# Side-chain swaps in a nanobody against a Streptomyces anti-sigma factor antagonist

The starting design is a nanobody that lays its CDR loops and part of its framework against helices and loops of its target, an anti-sigma factor antagonist from Streptomyces.

Target: MTGNRPDPEGHTELDVRTGRPTPDSRLITVSGELDRGTRDRFDRVARAVLAERPATVLVELSGTGFIDSSGLTSLINAYRTALQTGVRLALVAPSEPVARILALTGIDQVIDSYPTSGAALHA

Starting nanobody: DVQLVESGGGLVQAGGSLRLSCAASGFTFSSYLVYWGRQAPGKGREWVSDIDLDGFNAYYASSVKGRFTISRDNAKNTLYLQMNNLKPEDTALYYCVKISRVGGDIIMVWGQGTQVTVSS

Here is the predicted structure of the unmutated complex.
């Protein structure tokens, strides 16, 4: 326990998985903490998925318990890349703490968010 | 220099109360969102509470709603967290975070935090 920066002793791990819920969409499922130390894993996956230029990319955040400014930058970069290439990017089911951070930073006014993948796909 | 200095932590028995302060300097406090977060031993960091710039709307994590009250005093450049009915699971380092946007980037500046320990 330190009185300095809030940096947990345990592992700061991020699990990033991909799926294809429909022929024209990709799902990126993010679990853990998305921060300066873990964002490279997300960035590599997002870059590869966006390079396929699907109609829709969903970023599922229900298992993401924390996000910092570096992680938010990764989401914004993925969103900007999607806009530049004609891909619709949306967020799915952000956890309570992440949803509040998205609201505080105004990102929820820029990147659409849905409670489920189904809702996002039928929007 | 942007600085956030938290104080008011300590050891308290379950059911007790503490009031945390986050003193801000080096920026126009009234123009920026500053929120309370915490990190329990061996756990991830979590958002706890934030409040609008003018103090009109306050927001709380479900785990603390009804027990904690956030406020801000823009004249004193200070953010407060009144914590009532404390539980052992509230034991954590409590810190404040300034959020800003510079050229499309989100910048977070962290305070050092103040330790709250709730004994059972």
């Amino acid at each position: 326990m330190t009185g300095n920066r809030p940096d947990p002793e345990g592992h700061t791990e991020l699990d990033v998985r991909t799926g294809r819920p429909t022929p024209d969409s990709r799902l990126i499922t993010v679990s853990g903490e998305l921060d300066r130390g873990t964002r490279d894993r997300f960035d590599r996956v997002a870059r590869a998925v966006l390079a396929e230029r699907p109609a829709t990319v969903l970023v599922e955040l229900s298992g993401t318990g924390f996000i910092d400014s570096s992680g938010l930058t990764s989401l914004i970069n993925a969103y900007r890349t999607a806009l530049q290439t004609g891909v619709r990017l949306a967020l799915v089911a952000p956890s309570e703490p992440v949803a509040r951070i998205l609201a505080l930073t105004g990102i929820d006014q820029v990147i659409d968010s849905y409670p489920t993948s189904g809702a996002a796909l039928h929007a | 220099d942007v600085q956030l200095v938290e104080s008011g932590g300590g050891l308290v028995q379950a059911g007790g109360s503490l009031r945390l302060s986050c003193a801000a300097s080096g920026f126009t406090f009234s123009s920026y969102l500053v929120y309370w977060g915490r990190q329990a031993p061996g756990k991830g960091r979590e958002w706890v509470s934030d409040i609008d710039l003018d103090g009109f709307n306050a927001y709380y994590a479900s785990s603390v709603k009804g027990r904690f009250t956030i406020s801000r005093d823009n004249a004193k450049n200070t953010l407060y967290l009144q914590m009532n009915n404390l539980k052992p699971e509230d034991t954590a380092l409590y810190y404040c975070v300034k959020i800003s946007r510079v050229g499309g980037d989100i910048i977070m500046v962290w305070g050092q935090g103040t330790q709250v320990t709730v004994s059972s």

Numbering runs sequentially along each chain and follows no antibody scheme. The binder's Leu33, Tyr35, Asp50 and Ile99 gather around target Leu104. Asp50 also forms a salt bridge with target Arg100, which binder Trp47 and Tyr59 lie against. In CDR3, Ile106 meets target Leu72, Thr105 and Ile107, while Met108 rests on target Asp68 and Ser69. Framework Arg45 pairs with target Glu33 and Asp35.

All structures and outcomes here are computed predictions, and none has been tested by experiment. Every swap is in the binder, and each mutant is built on and compared with the working design, the best one so far.

## Tyr59→Asp and Gly104→Ile

Would you expect Tyr59→Asp with Gly104→Ile to improve, impair or maintain binding?

The pair likely maintains it, and the start remains the working design. In CDR2, Asp59 keeps the contact with target Arg100 and adds a salt bridge. In CDR3, Ile104 reaches target Ile76 and Arg80, where glycine has no lasting contact. Binder Arg101 also gains a hydrogen bond to the backbone of target Gly106. Extra contacts do not guarantee a better prediction.

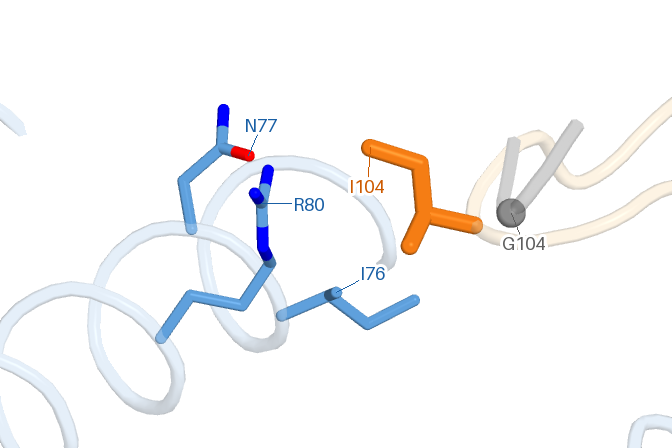
Gly104→Ile is shown with the old residue in gray, the new side chain in orange, and target Ile76, Asn77 and Arg80 in blue. Throughout, dashed lines are the polar contacts of just the one model drawn; the description keeps to bonds found in a majority of the models.

## Asp50→Phe and Tyr59→Leu

Does combining Asp50→Phe with Tyr59→Leu reduce binding to the target?

Yes, it reduces predicted binding, and the mutant cannot be placed reliably. Both original CDR2 residues touch target Arg100. Phenylalanine cannot reproduce the salt bridge of Asp50, a plausible cause, although the two swaps are not separated here.

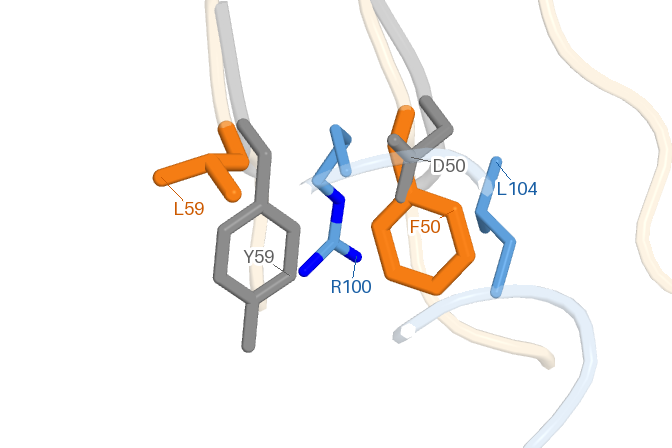
Asp50→Phe and Tyr59→Leu are laid onto the working design's pose beside target Arg100 and Leu104.

## Met108→Lys

Should Met108→Lys be avoided?

Yes, predicted binding drops sharply, and no dependable pose emerges. Methionine lies against target Asp68 and Ser69, so lysine might seem a natural partner for the aspartate. The result suggests instead that this spot suits an uncharged, greasy side chain, perhaps because lysine is costly to strip of water.

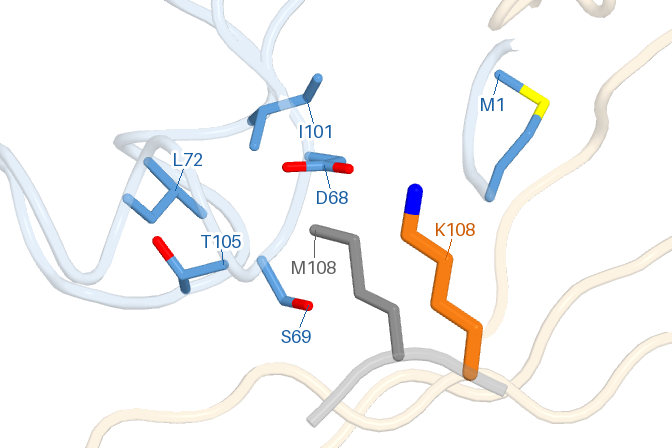
Met108→Lys appears with target Met1, Asp68, Ser69, Leu72, Ile101 and Thr105.

## Tyr35→Val and Met108→Asn

Compared with the working design, does the mutant with Tyr35→Val and Met108→Asn bind better?

No, computed binding declines steeply, leaving the binder's placement uncertain. Valine in CDR1 probably lacks the reach of the tyrosine ring toward target Leu104, and asparagine is shorter and more polar than the methionine beside target Asp68 and Ser69. Either swap, or both, could be responsible.

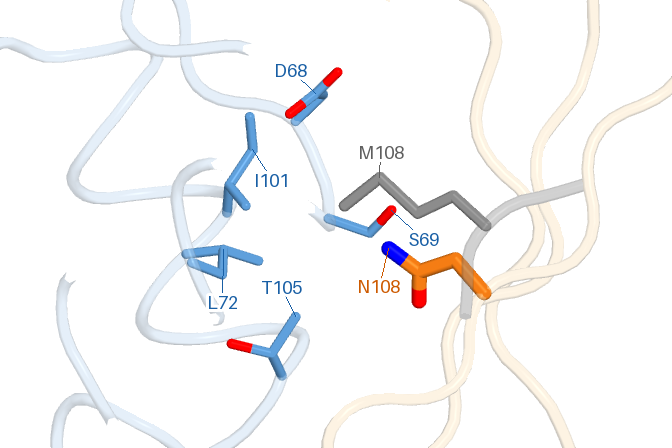
Met108→Asn is drawn with target Asp68, Ser69, Leu72, Ile101 and Thr105.

## Tyr59→Glu and Ile99→Met

Is Tyr59→Glu with Ile99→Met likely to improve, impair or maintain binding?

The pair is predicted to impair it. Tyr59 originally touches target Arg100, and Ile99 in CDR3 sits against target Leu104 and Thr105. Glutamate should be compatible with arginine, and flexible methionine may fit less snugly than branched isoleucine, but without a trustworthy pose or separate swaps the cause stays open.

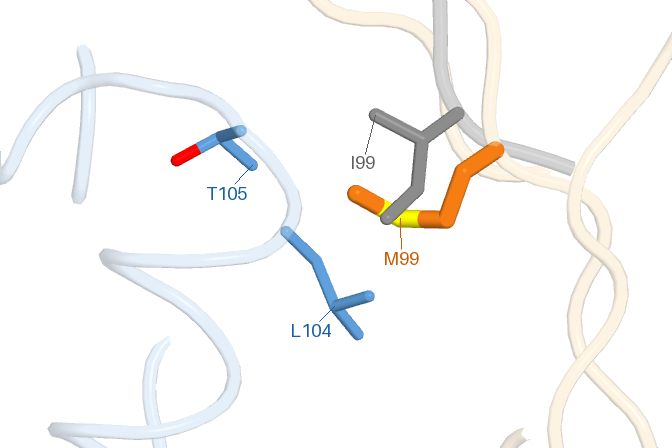
Ile99→Met is shown next to target Leu104 and Thr105.

## Tyr35→Trp and Ile99→Pro

Do Tyr35→Trp and Ile99→Pro together reduce binding?

Yes, they greatly reduce modelled binding, and the complex has no convincing arrangement. Both positions border target Leu104. The larger tryptophan may crowd that site, while proline removes a backbone hydrogen-bond donor and may distort the base of CDR3.

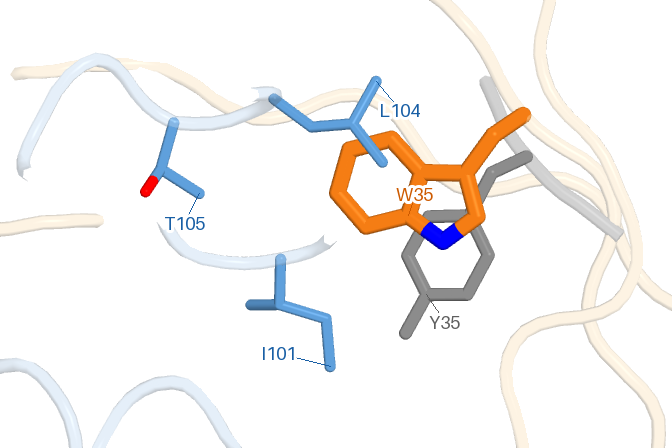
Tyr35→Trp appears with target Ile101, Leu104 and Thr105.

## Arg101→Asn and Gly104→Leu

Should the combination of Arg101→Asn and Gly104→Leu be avoided?

No, it boosts predicted binding, and this mutant becomes the working design. Arg101 only grazes target Thr105 and Ile107, whereas the compact Asn101 hydrogen-bonds to the backbone of Thr105. The binder's new Leu104 settles against target Ile76, Arg80 and Val110, a surface that glycine leaves free. Either CDR3 change could supply the gain.

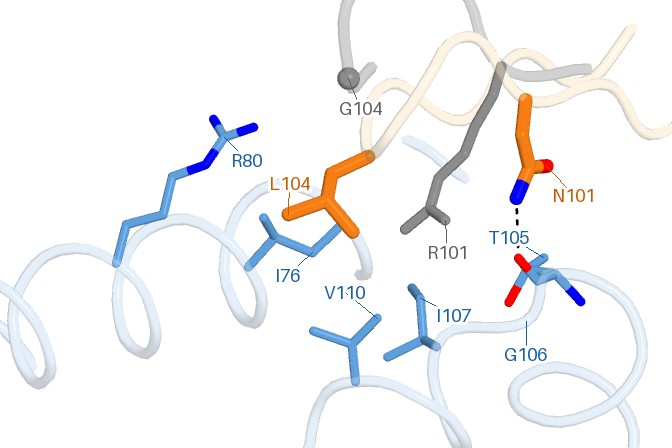
Arg101→Asn and Gly104→Leu are drawn with target Ile76, Arg80, Thr105, Gly106, Ile107 and Val110.

## Asp50→Gly

Does the Asp50→Gly version bind the target better than the working design?

No, predicted binding falls a long way, with no reliable pose to inspect. Glycine can supply neither the salt bridge to target Arg100 nor side-chain packing against target Arg100 and Leu104. Made alone, this swap points to Asp50 as an anchor, though added backbone flexibility may also matter.

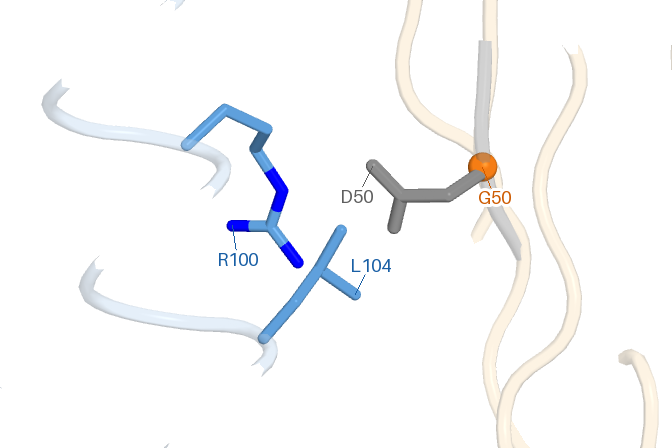
Asp50→Gly is overlaid on the working design's pose near target Arg100 and Leu104.

## Leu104→Lys

What is your estimate for Leu104→Lys: does it improve, impair or maintain binding?

It is expected to impair binding severely. Lysine still touches target Arg80 but gives up leucine's contacts with target Ile76 and Val110. It also brings a positive charge close to that arginine, so repulsion probably contributes to the loss.

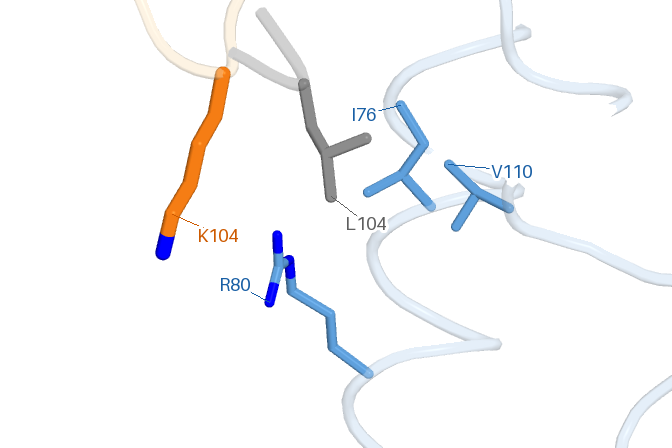
Leu104→Lys is shown with target Ile76, Arg80 and Val110.

## Tyr59→Gln

Does Tyr59→Gln reduce binding to the target?

No, predicted binding holds. Glutamine lies against target Arg100 as tyrosine does, which suggests that this contact needs no aromatic ring. With no clear gain, the working design keeps Tyr59.

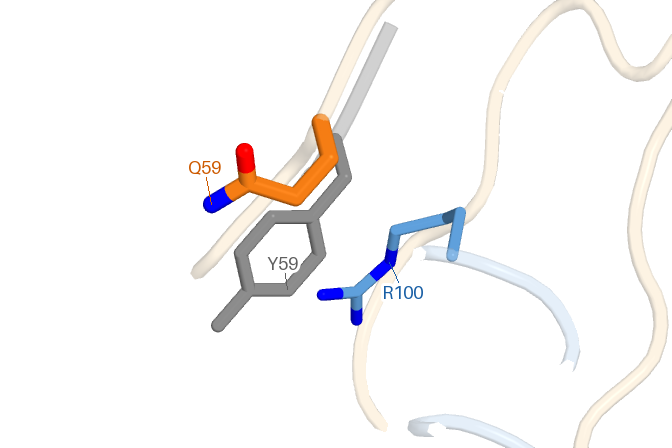
Tyr59→Gln appears beside target Arg100.

## Tyr35→Leu and Asn101→Asp

Is Tyr35→Leu with Asn101→Asp a pairing to avoid?

Yes, modelled binding drops. Leu35 only brushes target Ile101 and Leu104, which tyrosine presses against. Asp101 loses the hydrogen bond to the backbone of target Thr105, plausibly because a carboxylate cannot donate one as an amide can. Binder Ile99 also slips off target Thr105, and binder Leu104 off target Val110. Each swap's share is unknown.

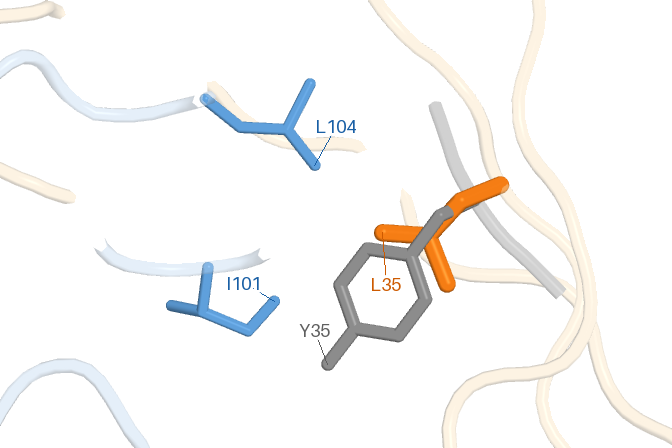
Tyr35→Leu is drawn with target Ile101 and Leu104.

## Asp50→Gly and Leu104→Ile

Set against the working design, does Asp50→Gly with Leu104→Ile improve binding?

No, computed binding declines drastically, and the pose is too uncertain to show whether isoleucine keeps leucine's hold on target Ile76, Arg80 and Val110. Asp50→Gly alone already causes a large loss, so removing the partner of target Arg100 could be explanation enough.

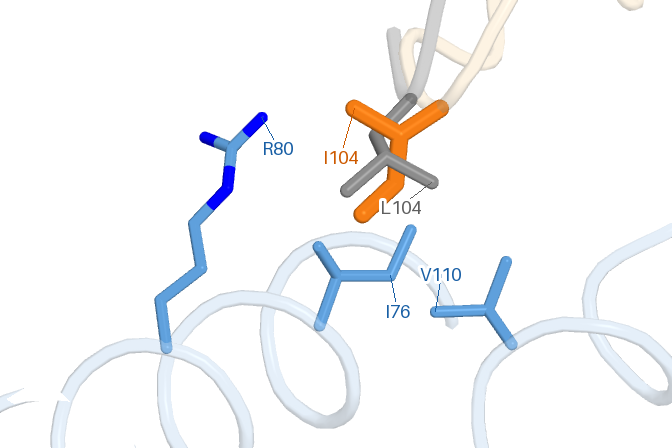
Leu104→Ile is shown with target Ile76, Arg80 and Val110.

## Met108→Asn

Would Met108→Asn on its own improve, impair or maintain binding?

It is predicted to impair binding heavily. Asparagine stays on target Ser69 but loses target Asp68. Since lysine is also poorly tolerated, methionine's combination of length and nonpolar character seems to be what counts.

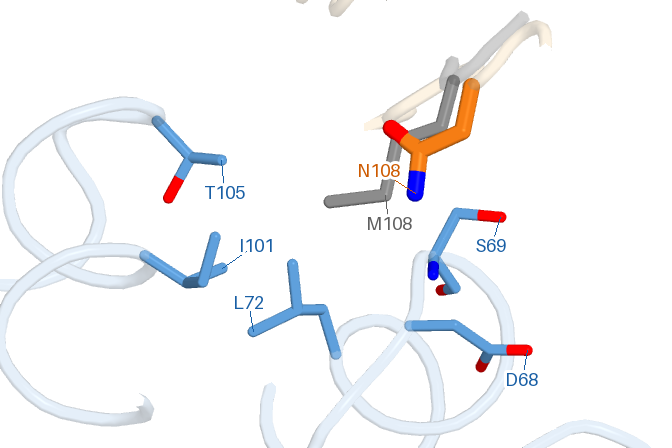
Met108→Asn appears among target Asp68, Ser69, Leu72, Ile101 and Thr105.

## Ile106→Ser

Does Ile106→Ser weaken binding to the target?

Yes, predicted binding is far weaker. Isoleucine nestles against target Leu72, Thr105 and Ile107, while serine merely skims target Ser69. Binder Tyr35 also loses target Ile101, and binder Leu104 loses target Arg80. A hydrophobic side chain on this largely nonpolar patch appears to steady the wider interface.

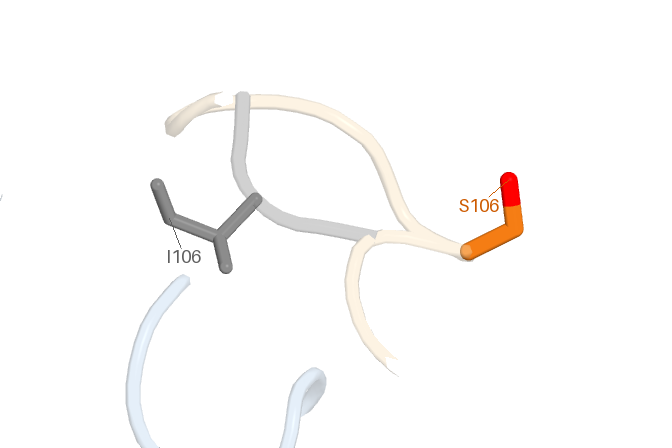
Ile106→Ser is shown with the earlier binder laid onto the mutant's pose.

## Asn101→Glu and Leu104→Ile

Should Asn101→Glu with Leu104→Ile be avoided?

Yes, expected binding drops. Glu101 hardly meets target Thr105, and the backbone hydrogen bond is gone. Like aspartate, glutamate lacks a side-chain donor. Ile104 keeps target Arg80 but loses target Ile76 and Val110, so the decline cannot be assigned to one swap.

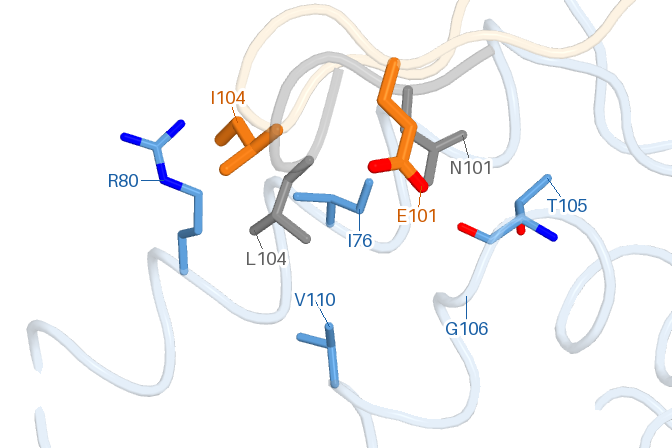
Asn101→Glu and Leu104→Ile are drawn with target Ile76, Arg80, Thr105, Gly106 and Val110.

## Leu33→Ser

Compared with the working design, does the Leu33→Ser version have improved binding?

Yes, predicted binding improves, and Ser33 joins the working design. This CDR1 leucine rests on target Leu104, which serine scarcely reaches, so the contacts do not explain the gain. A smaller side chain may give its neighbors room, but that is conjecture.

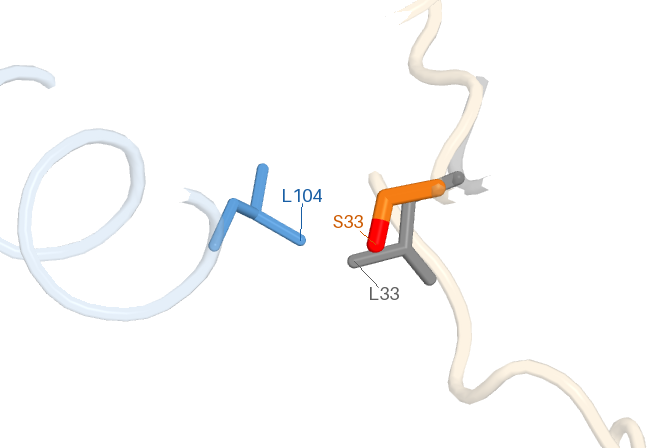
Leu33→Ser appears next to target Leu104.

## Leu104→Gly and Ile107→Asp

Do you expect Leu104→Gly with Ile107→Asp to improve, impair or maintain binding?

The pair is predicted to improve it, and both swaps are carried forward. Gly104 loses target Val110 and keeps only a faint touch on target Ile76 and Arg80. Asp107 just grazes target Ser69, where the isoleucine it replaces has no stable contact.

Their neighbors shift too: binder Ile99 gains target Ile101, Asn101 adds packing against target Thr105, and Ile106 trades target Thr105 for Ile76. CDR3 may be seating itself better, although neither swap can be credited alone.

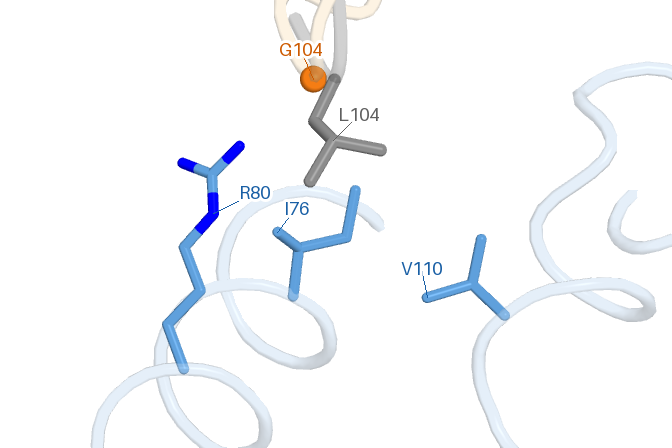
Leu104→Gly is shown with target Ile76, Arg80 and Val110.

## What this target wants from a binder

The best design overall carries Leu33→Ser, Arg101→Asn and Ile107→Asp, with position 104 back at glycine. It is predicted to bind far better than the start, and its interface is modelled with confidence.

Final nanobody: DVQLVESGGGLVQAGGSLRLSCAASGFTFSSYSVYWGRQAPGKGREWVSDIDLDGFNAYYASSVKGRFTISRDNAKNTLYLQMNNLKPEDTALYYCVKISNVGGDIDMVWGQGTQVTVSS

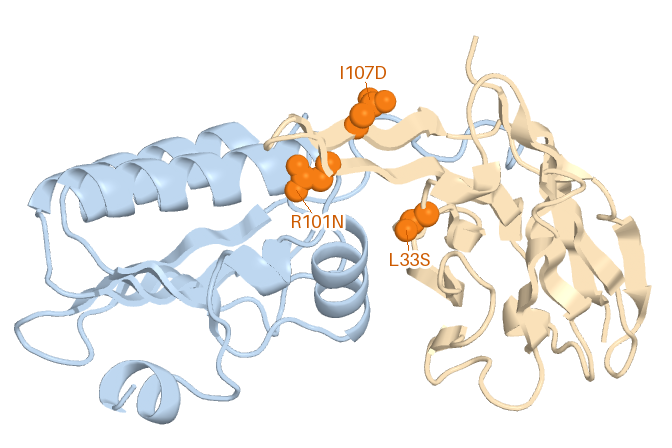
The whole complex shows the target in pale blue and the binder in pale orange, with side chains that differ from the start as orange spheres.

The predictions favor three anchors, each supported by a swap made alone: an acidic Asp50 facing target Arg100, a hydrophobic Ile106 against target Leu72, Ile76 and Ile107, and a long, nonpolar Met108 over target Asp68 and Ser69. Paired swaps give weaker support to an aromatic Tyr35 and a branched Ile99 around target Ile101 and Leu104, and to a neutral amide at 101 for the backbone of target Thr105. Framework Arg45, Trp47 and Trp110 extend the interface, but their importance is untested.

Other binder positions offer more freedom. Serine is favored over leucine at 33, and 59 accepts glutamine. Position 104 needs no side chain, at least alongside Asp107.

The predictions argue against removing the acid at 50, putting a small polar residue at 106, using lysine or asparagine at 108, and placing a positive charge at 104 near target Arg80. More tentatively, they disfavor acids at 101. Overall, they favor keeping the anchors well seated over simply adding contacts.